Biochemist: The target is a late embryogenesis abundant (LEA-2) domain protein from Thermofilaceae. What site does the binder face?

Structural biologist: A largely hydrophobic surface where a helical stretch meets a loop and a strand. All structures and binding effects here are computed, not measured, and may be mistaken.

Biochemist: The target sequence is MYVYFAYSRWYLEVFSIKTLNVTLENWTLGTNQRPFVEVRLRIESSNREPLRVNYITVSVQQGSETLREVTLSYPQGLPLAGSRAFTARLELPSYADPHCLSRGGCFFRVEVGVVSRFGIVPLQFTLSP

The starting binder, our first template, is SSPAFDAGFEAFVVYYRELIEHARRRGRSRRTIRRIQRQFLIAFVNYDEEELEEEFRELLAAA

Structure prediction before any mutation:
Amino acid sequence: MYVYFAYSRWYLEVFSIKTLNVTLENWTLGTNQRPFVEVRLRIESSNREPLRVNYITVSVQQGSETLREVTLSYPQGLPLAGSRAFTARLELPSYADPHCLSRGGCFFRVEVGVVSRFGIVPLQFTLSP
Amino acid sequence: SSPAFDAGFEAFVVYYRELIEHARRRGRSRRTIRRIQRQFLIAFVNYDEEELEEEFRELLAAA
């Protein structure tokens, strides 16, 4: 394998980013004045050097419709050494049926913005409840 | 590393090399090459093999 010095750093960064994984640890429904979903995510990476997370966007999807979306922002880059848990609360619109998460028809989408030398790289994950 | 990881690395190197060499032969600017690198990185980390092959063809045509 011929590896130009600039290419070597690029390859290392690519495979560092690919070690990142998102799993759904838990979610719960609430029914105060408006239905809401509280989602607990685990984000982990096996990379020796911590990846830096710039943002985490969590949404509840019903088909192609985004029922609600929230973003956790880390403008300075949150280091991800090993694994970290994140919690997001999504207040759903009044017309939404949050039981679509247990019956089917709804799912979570997570986008993690990772800091790289080429800018912020979005990684997308679809998680089934 | 796993065999699936090693195979993905090999495919990445082949696609990446073709994209960048093609862009350089066409005299693309450093800024354009950076954009292609970022677009391919995003595709590689997010897409399955079939989607990646389609994105590669589109990026190659644009390079």

Each variant mutates the template, the best design so far. Give a verdict on Y16F+Q37K+L41E: tighter, looser or the same?

Structural biologist: Looser, as predicted, with no reliable pose. Binder Y16 lies against target Y7 and W10, Q37 against target F118, and L41 among target W10, V14, I17 and V121. Burying a charge at 41 is plausibly costly.

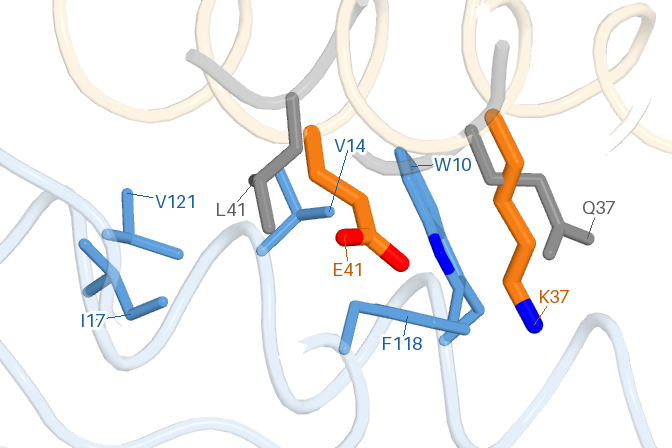
L41E and Q37K overlaid on the earlier pose near target W10, V14 and F118, with old side chains gray, new ones orange and target residues blue. Each close-up shows one of several predicted models, with close polar atoms joined by dashes; some don't hold up in repeat predictions, and the text doesn't count them.

Biochemist: Would the binder bind better or worse after F9H+R24N+F44M?

Structural biologist: Neither; predicted binding is similar. Position 9 trades target Y11 for F15. M44 keeps target V14 and adds W10, but loses the hydrogen bond to K18. Position 24 stays off the interface.

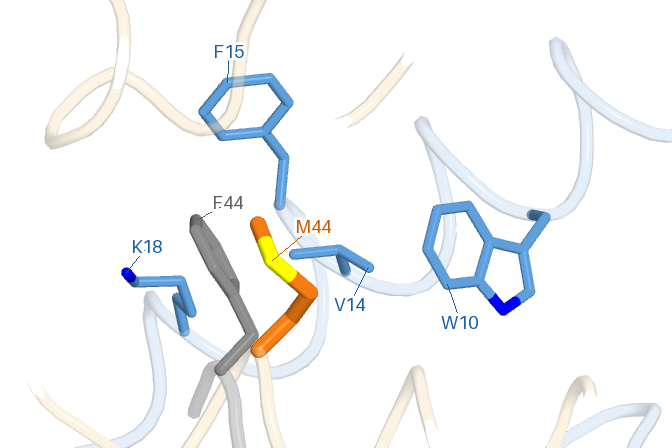
F44M beside target W10, V14, F15 and K18.

Biochemist: With F40H+L41T+I42Q, is the complex more or less stable?

Structural biologist: Less stable in the prediction, and its arrangement is uncertain. Side chains covering target W10, V14, V121 and P122 all become more polar, which probably suits that greasy surface poorly.

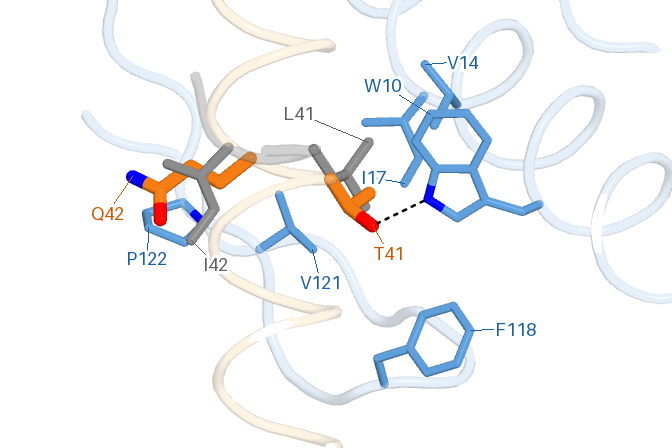
L41T and I42Q near target W10, V14, V121 and P122.

Biochemist: If F9W+R38L+L41I were made, would binding suffer?

Structural biologist: No, it is expected to hold steady. W9 still meets target Y11. L38 stays on target F118 but cannot make arginine's hydrogen bond to the I120 backbone. I41 remains hydrophobic, exchanging target I17 for F118.

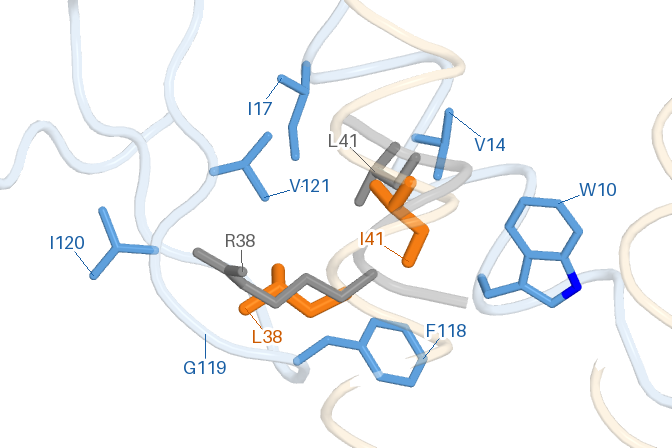
L41I and R38L among target V14, F118, I120 and V121.

Biochemist: True or false: Y16F+R38D binds less tightly than the template.

Structural biologist: True, by prediction, and no dependable pose emerges. Position 16 loses its hydroxyl, while short, negative aspartate seems a poor substitute for arginine against target F118 and the I120 backbone. Either could be responsible.

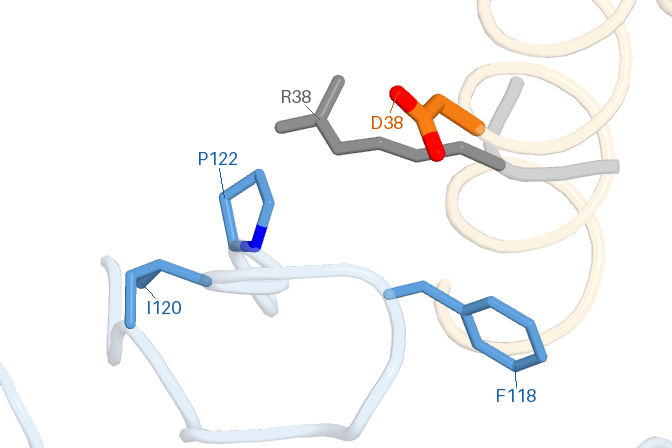
R38D near target F118, I120 and P122.

Biochemist: Your verdict on F5L+L41Q?

Structural biologist: Looser in the model, without a trustworthy placement. The ring on target F15 goes, and an amide replaces leucine in the hydrophobic patch. Like the earlier variants, this suggests that polarity at 41 is unwelcome.

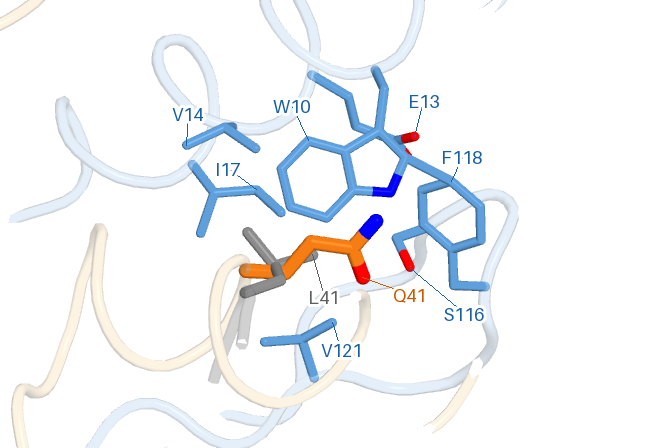
L41Q overlaid on the earlier pose near target W10, V14, I17 and V121.

Biochemist: Better or worse after R17P+R38H?

Structural biologist: Far better, the prediction says, so this becomes the template. Binder R17 had no lasting contact, whereas P17 rests on target Y7. H38 keeps the bond to the target I120 backbone and fits against F118, G119 and I120. The binder shifts, bringing its F5 onto target L12 and its F9 onto target Y4. Proline often bends helices and may encourage that shift, but the credit can't be divided.

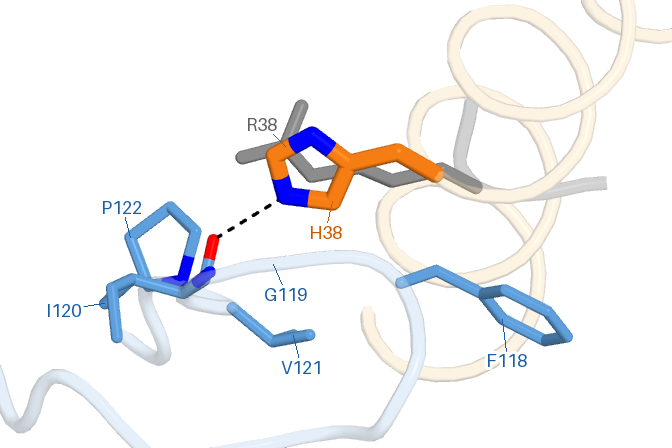
R38H against target F118, G119 and I120.

Biochemist: Would F5L+Q37L make the complex more or less stable?

Structural biologist: Much less stable, as computed. Binder F5 touched target Y11, L12 and F15; L5 holds none of them. L37 gains target A6 and W10, but the binder moves and its F9 leaves target Y4 and S8. The gains apparently can't repay the first helix's losses.

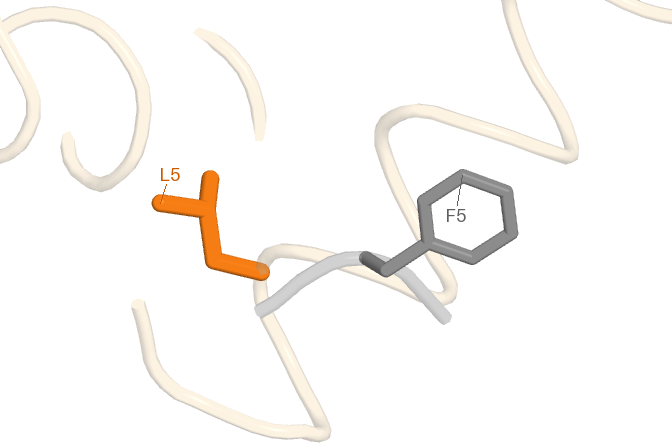
F5L, with the old binder overlaid on the new pose and no target residue near enough to draw.

Biochemist: Would binding suffer with F9H+I42V?

Structural biologist: Yes, predicted binding suffers greatly. Binder F9 lay against target Y4, S8 and Y11, while H9 only grazes Y11. V42 retains target V121 and P122, but the pose moves and binder F5 loses target L12. Again the first helix seems to loosen.

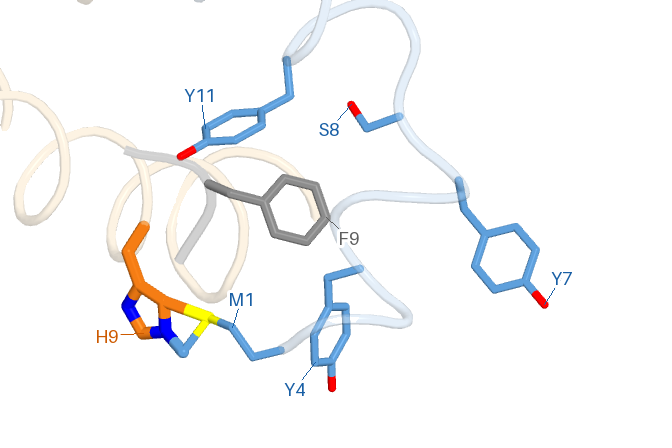
F9H near target Y4, Y7, S8 and Y11.

Biochemist: True or false: S2I+F9L+H38Y binds less tightly.

Structural biologist: True, far less tightly in the prediction, with no settled pose. Binder S2 only brushes target F15, so I suspect the others: leucine removes the ring beside target Y11, and tyrosine may be too long to preserve the I120 backbone bond.

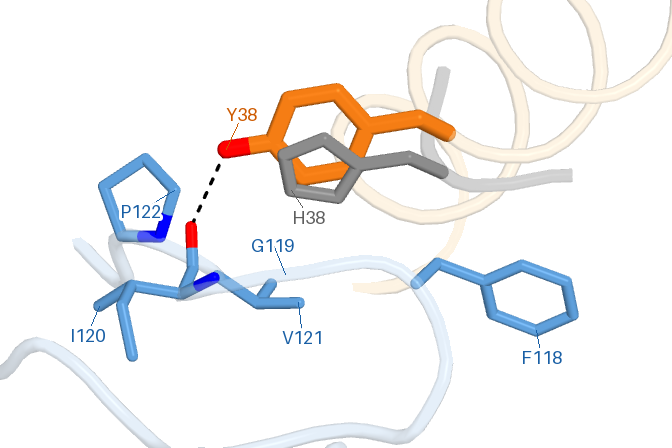
H38Y near target F118, G119 and I120.

Biochemist: Tighter, looser or the same with F9Y+Q37F+H38T?

Structural biologist: Predicted to be much looser, and the binder can't be placed reliably. Tyrosine adds a hydroxyl near target S8, phenylalanine adds bulk by target F118, and threonine may fall short of the I120 backbone. Their effects can't be separated.

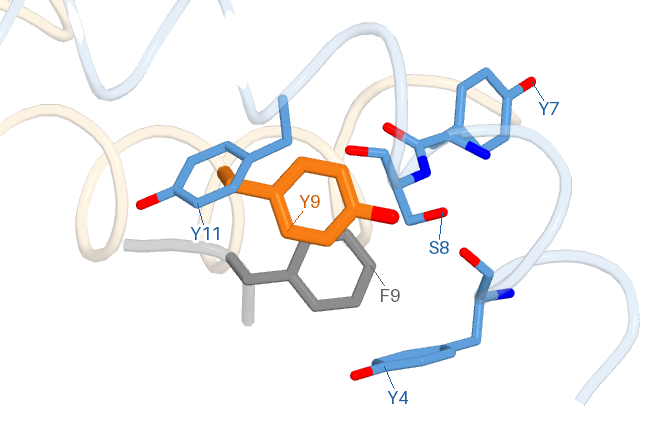
F9Y overlaid on the earlier pose near target Y4, S8 and Y11.

Biochemist: Would it bind better or worse after S2D+P17A+Q37L?

Structural biologist: Far worse, according to the model. D2 has no stable contact, and A17 still touches target Y7. L37 again reaches target W10 as the binder shifts, and binder F5 loses target Y11 and L12. Leucine at 37 may favor a poorer pose, though removing proline could also matter.

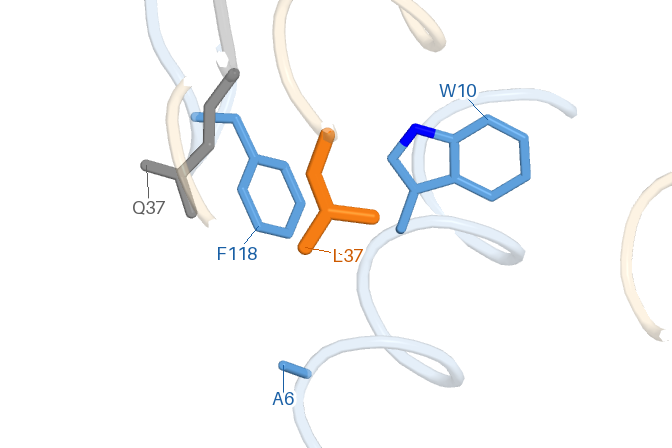
Q37L against target A6, W10 and F118.

Biochemist: More or less stable with L41V+F44W?

Structural biologist: Less stable, as modelled. V41 keeps target V14 and swaps V121 for W10 and F118. The larger W44 adds target F15, while binder V45 moves from target K18 to V121. These contacts don't clearly explain the decline.

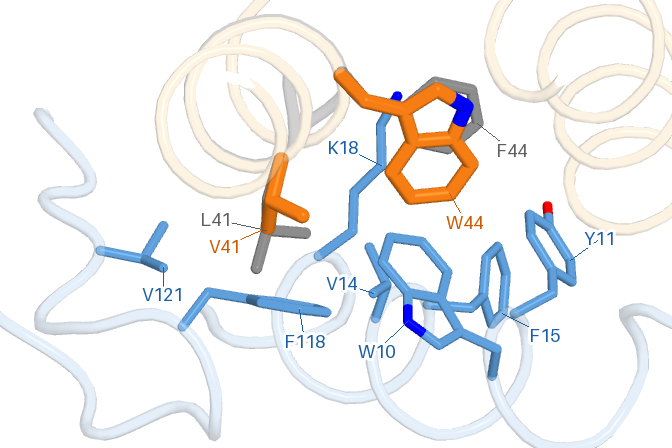
F44W and L41V among target W10, Y11, V14, F15 and F118.

Biochemist: Would F44Y+V45S hurt binding?

Structural biologist: Yes, severely in the prediction, leaving no convincing pose. Binder F44 covers target Y11, V14 and K18, and V45 covers target I17, K18 and L123. Both mutations bring hydroxyls to largely nonpolar contacts, and serine also covers less surface.

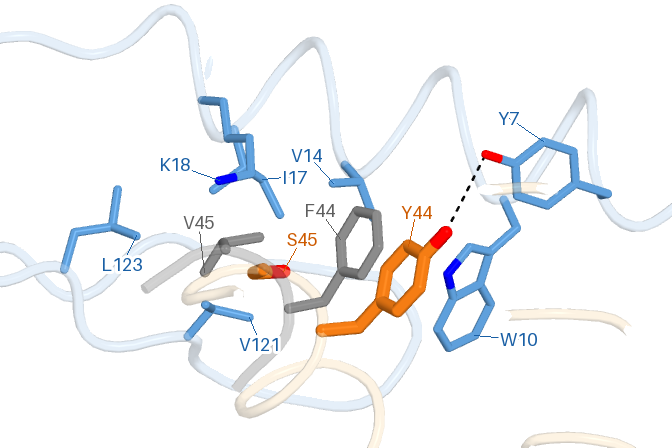
F44Y and V45S near target V14, I17, K18 and L123.

Biochemist: True or false: P17F+N46F binds less tightly.

Structural biologist: True, predicted binding is far weaker and the pose is unresolved. A large ring may crowd target Y7 where proline fitted, and F46 cannot replace asparagine's hydrogen bond to the target P122 backbone.

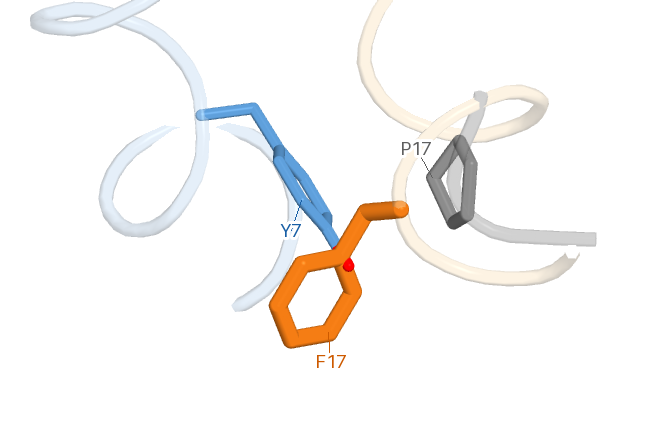
P17F overlaid on the earlier pose beside target Y7.

Biochemist: And the verdict on F9H+L41V+I42V?

Structural biologist: Tighter, as predicted, making it the new template. H9 now hydrogen-bonds to target S8 and stays against Y11. V41 adds target F118 to V14 and V121, while V42 keeps only P122. This differs from the much poorer F9H+I42V by L41V alone, so the smaller side chain may let the helices seat differently. Context matters, since L41V with F44W fell behind.

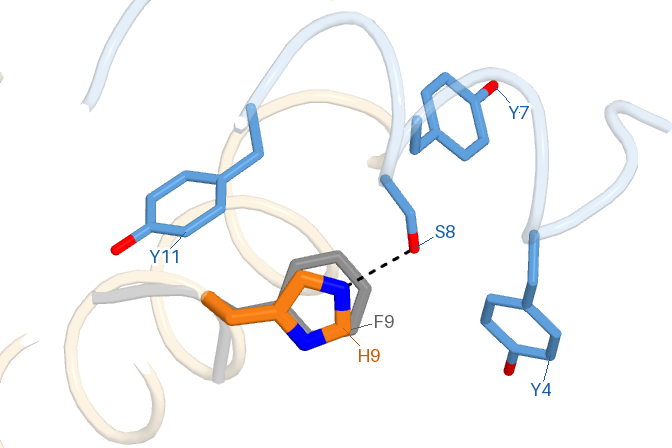
F9H beside target Y4, Y7, S8 and Y11.

Biochemist: Better or worse after Y16L+E58R?

Structural biologist: Better in the prediction, and both mutations are kept. L16 preserves tyrosine's contacts with target Y7 and W10, and binder I20 now reaches target Y7, perhaps because leucine leaves more room. Position 58 stays off the interface, though an indirect effect is possible.

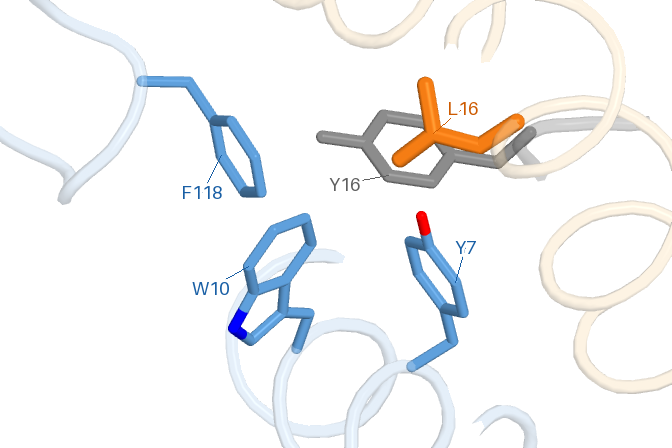
Y16L near target Y7, W10 and F118.

Biochemist: Which design comes out best overall?

Structural biologist: That one, carrying F9H+Y16L+P17 in place of R17, along with R38H+L41V+I42V+E58R. It has a confidently modelled interface and is predicted to bind far better than the start.

Its sequence is SSPAFDAGHEAFVVYLPELIEHARRRGRSRRTIRRIQHQFVVAFVNYDEEELEEEFRRLLAAA

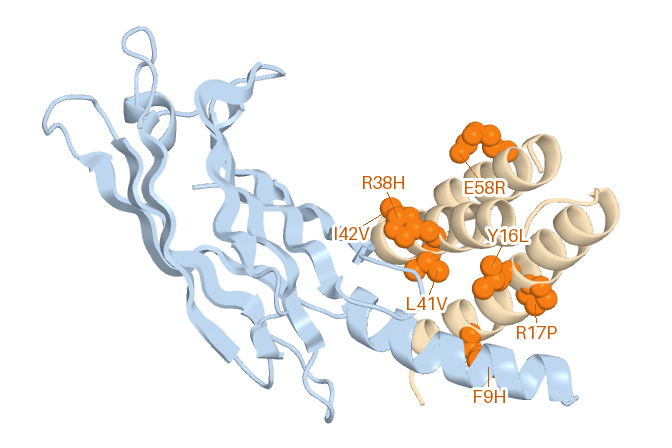
The whole final complex, with the target pale blue, the binder pale orange and side chains that differ from the start as orange spheres.

Biochemist: So what does this target want from a binder?

Structural biologist: The predictions favor two helices with mostly hydrophobic faces. On the first, binder F5 and F12 surround target Y11, and L16, P17 and I20 cover target Y7. On the second, compact valines at 41, 42 and 45 meet target V14 and the V121 to L123 strand, while F44 covers target Y11, V14 and K18.

Polar side chains are favored where they find partners: binder H38 with the target I120 backbone, N46 with the P122 and Q124 backbone, and H9 with target S8, a bond seen alongside V41 and V42.

The predictions argue against polar residues at 41 or 45, leucine at 5 or 37, and bulky rings at 17 or 46. Those mutations all came with others, so each warning is an inference. Extra contacts are not expected to help if they cost the first helix its hold.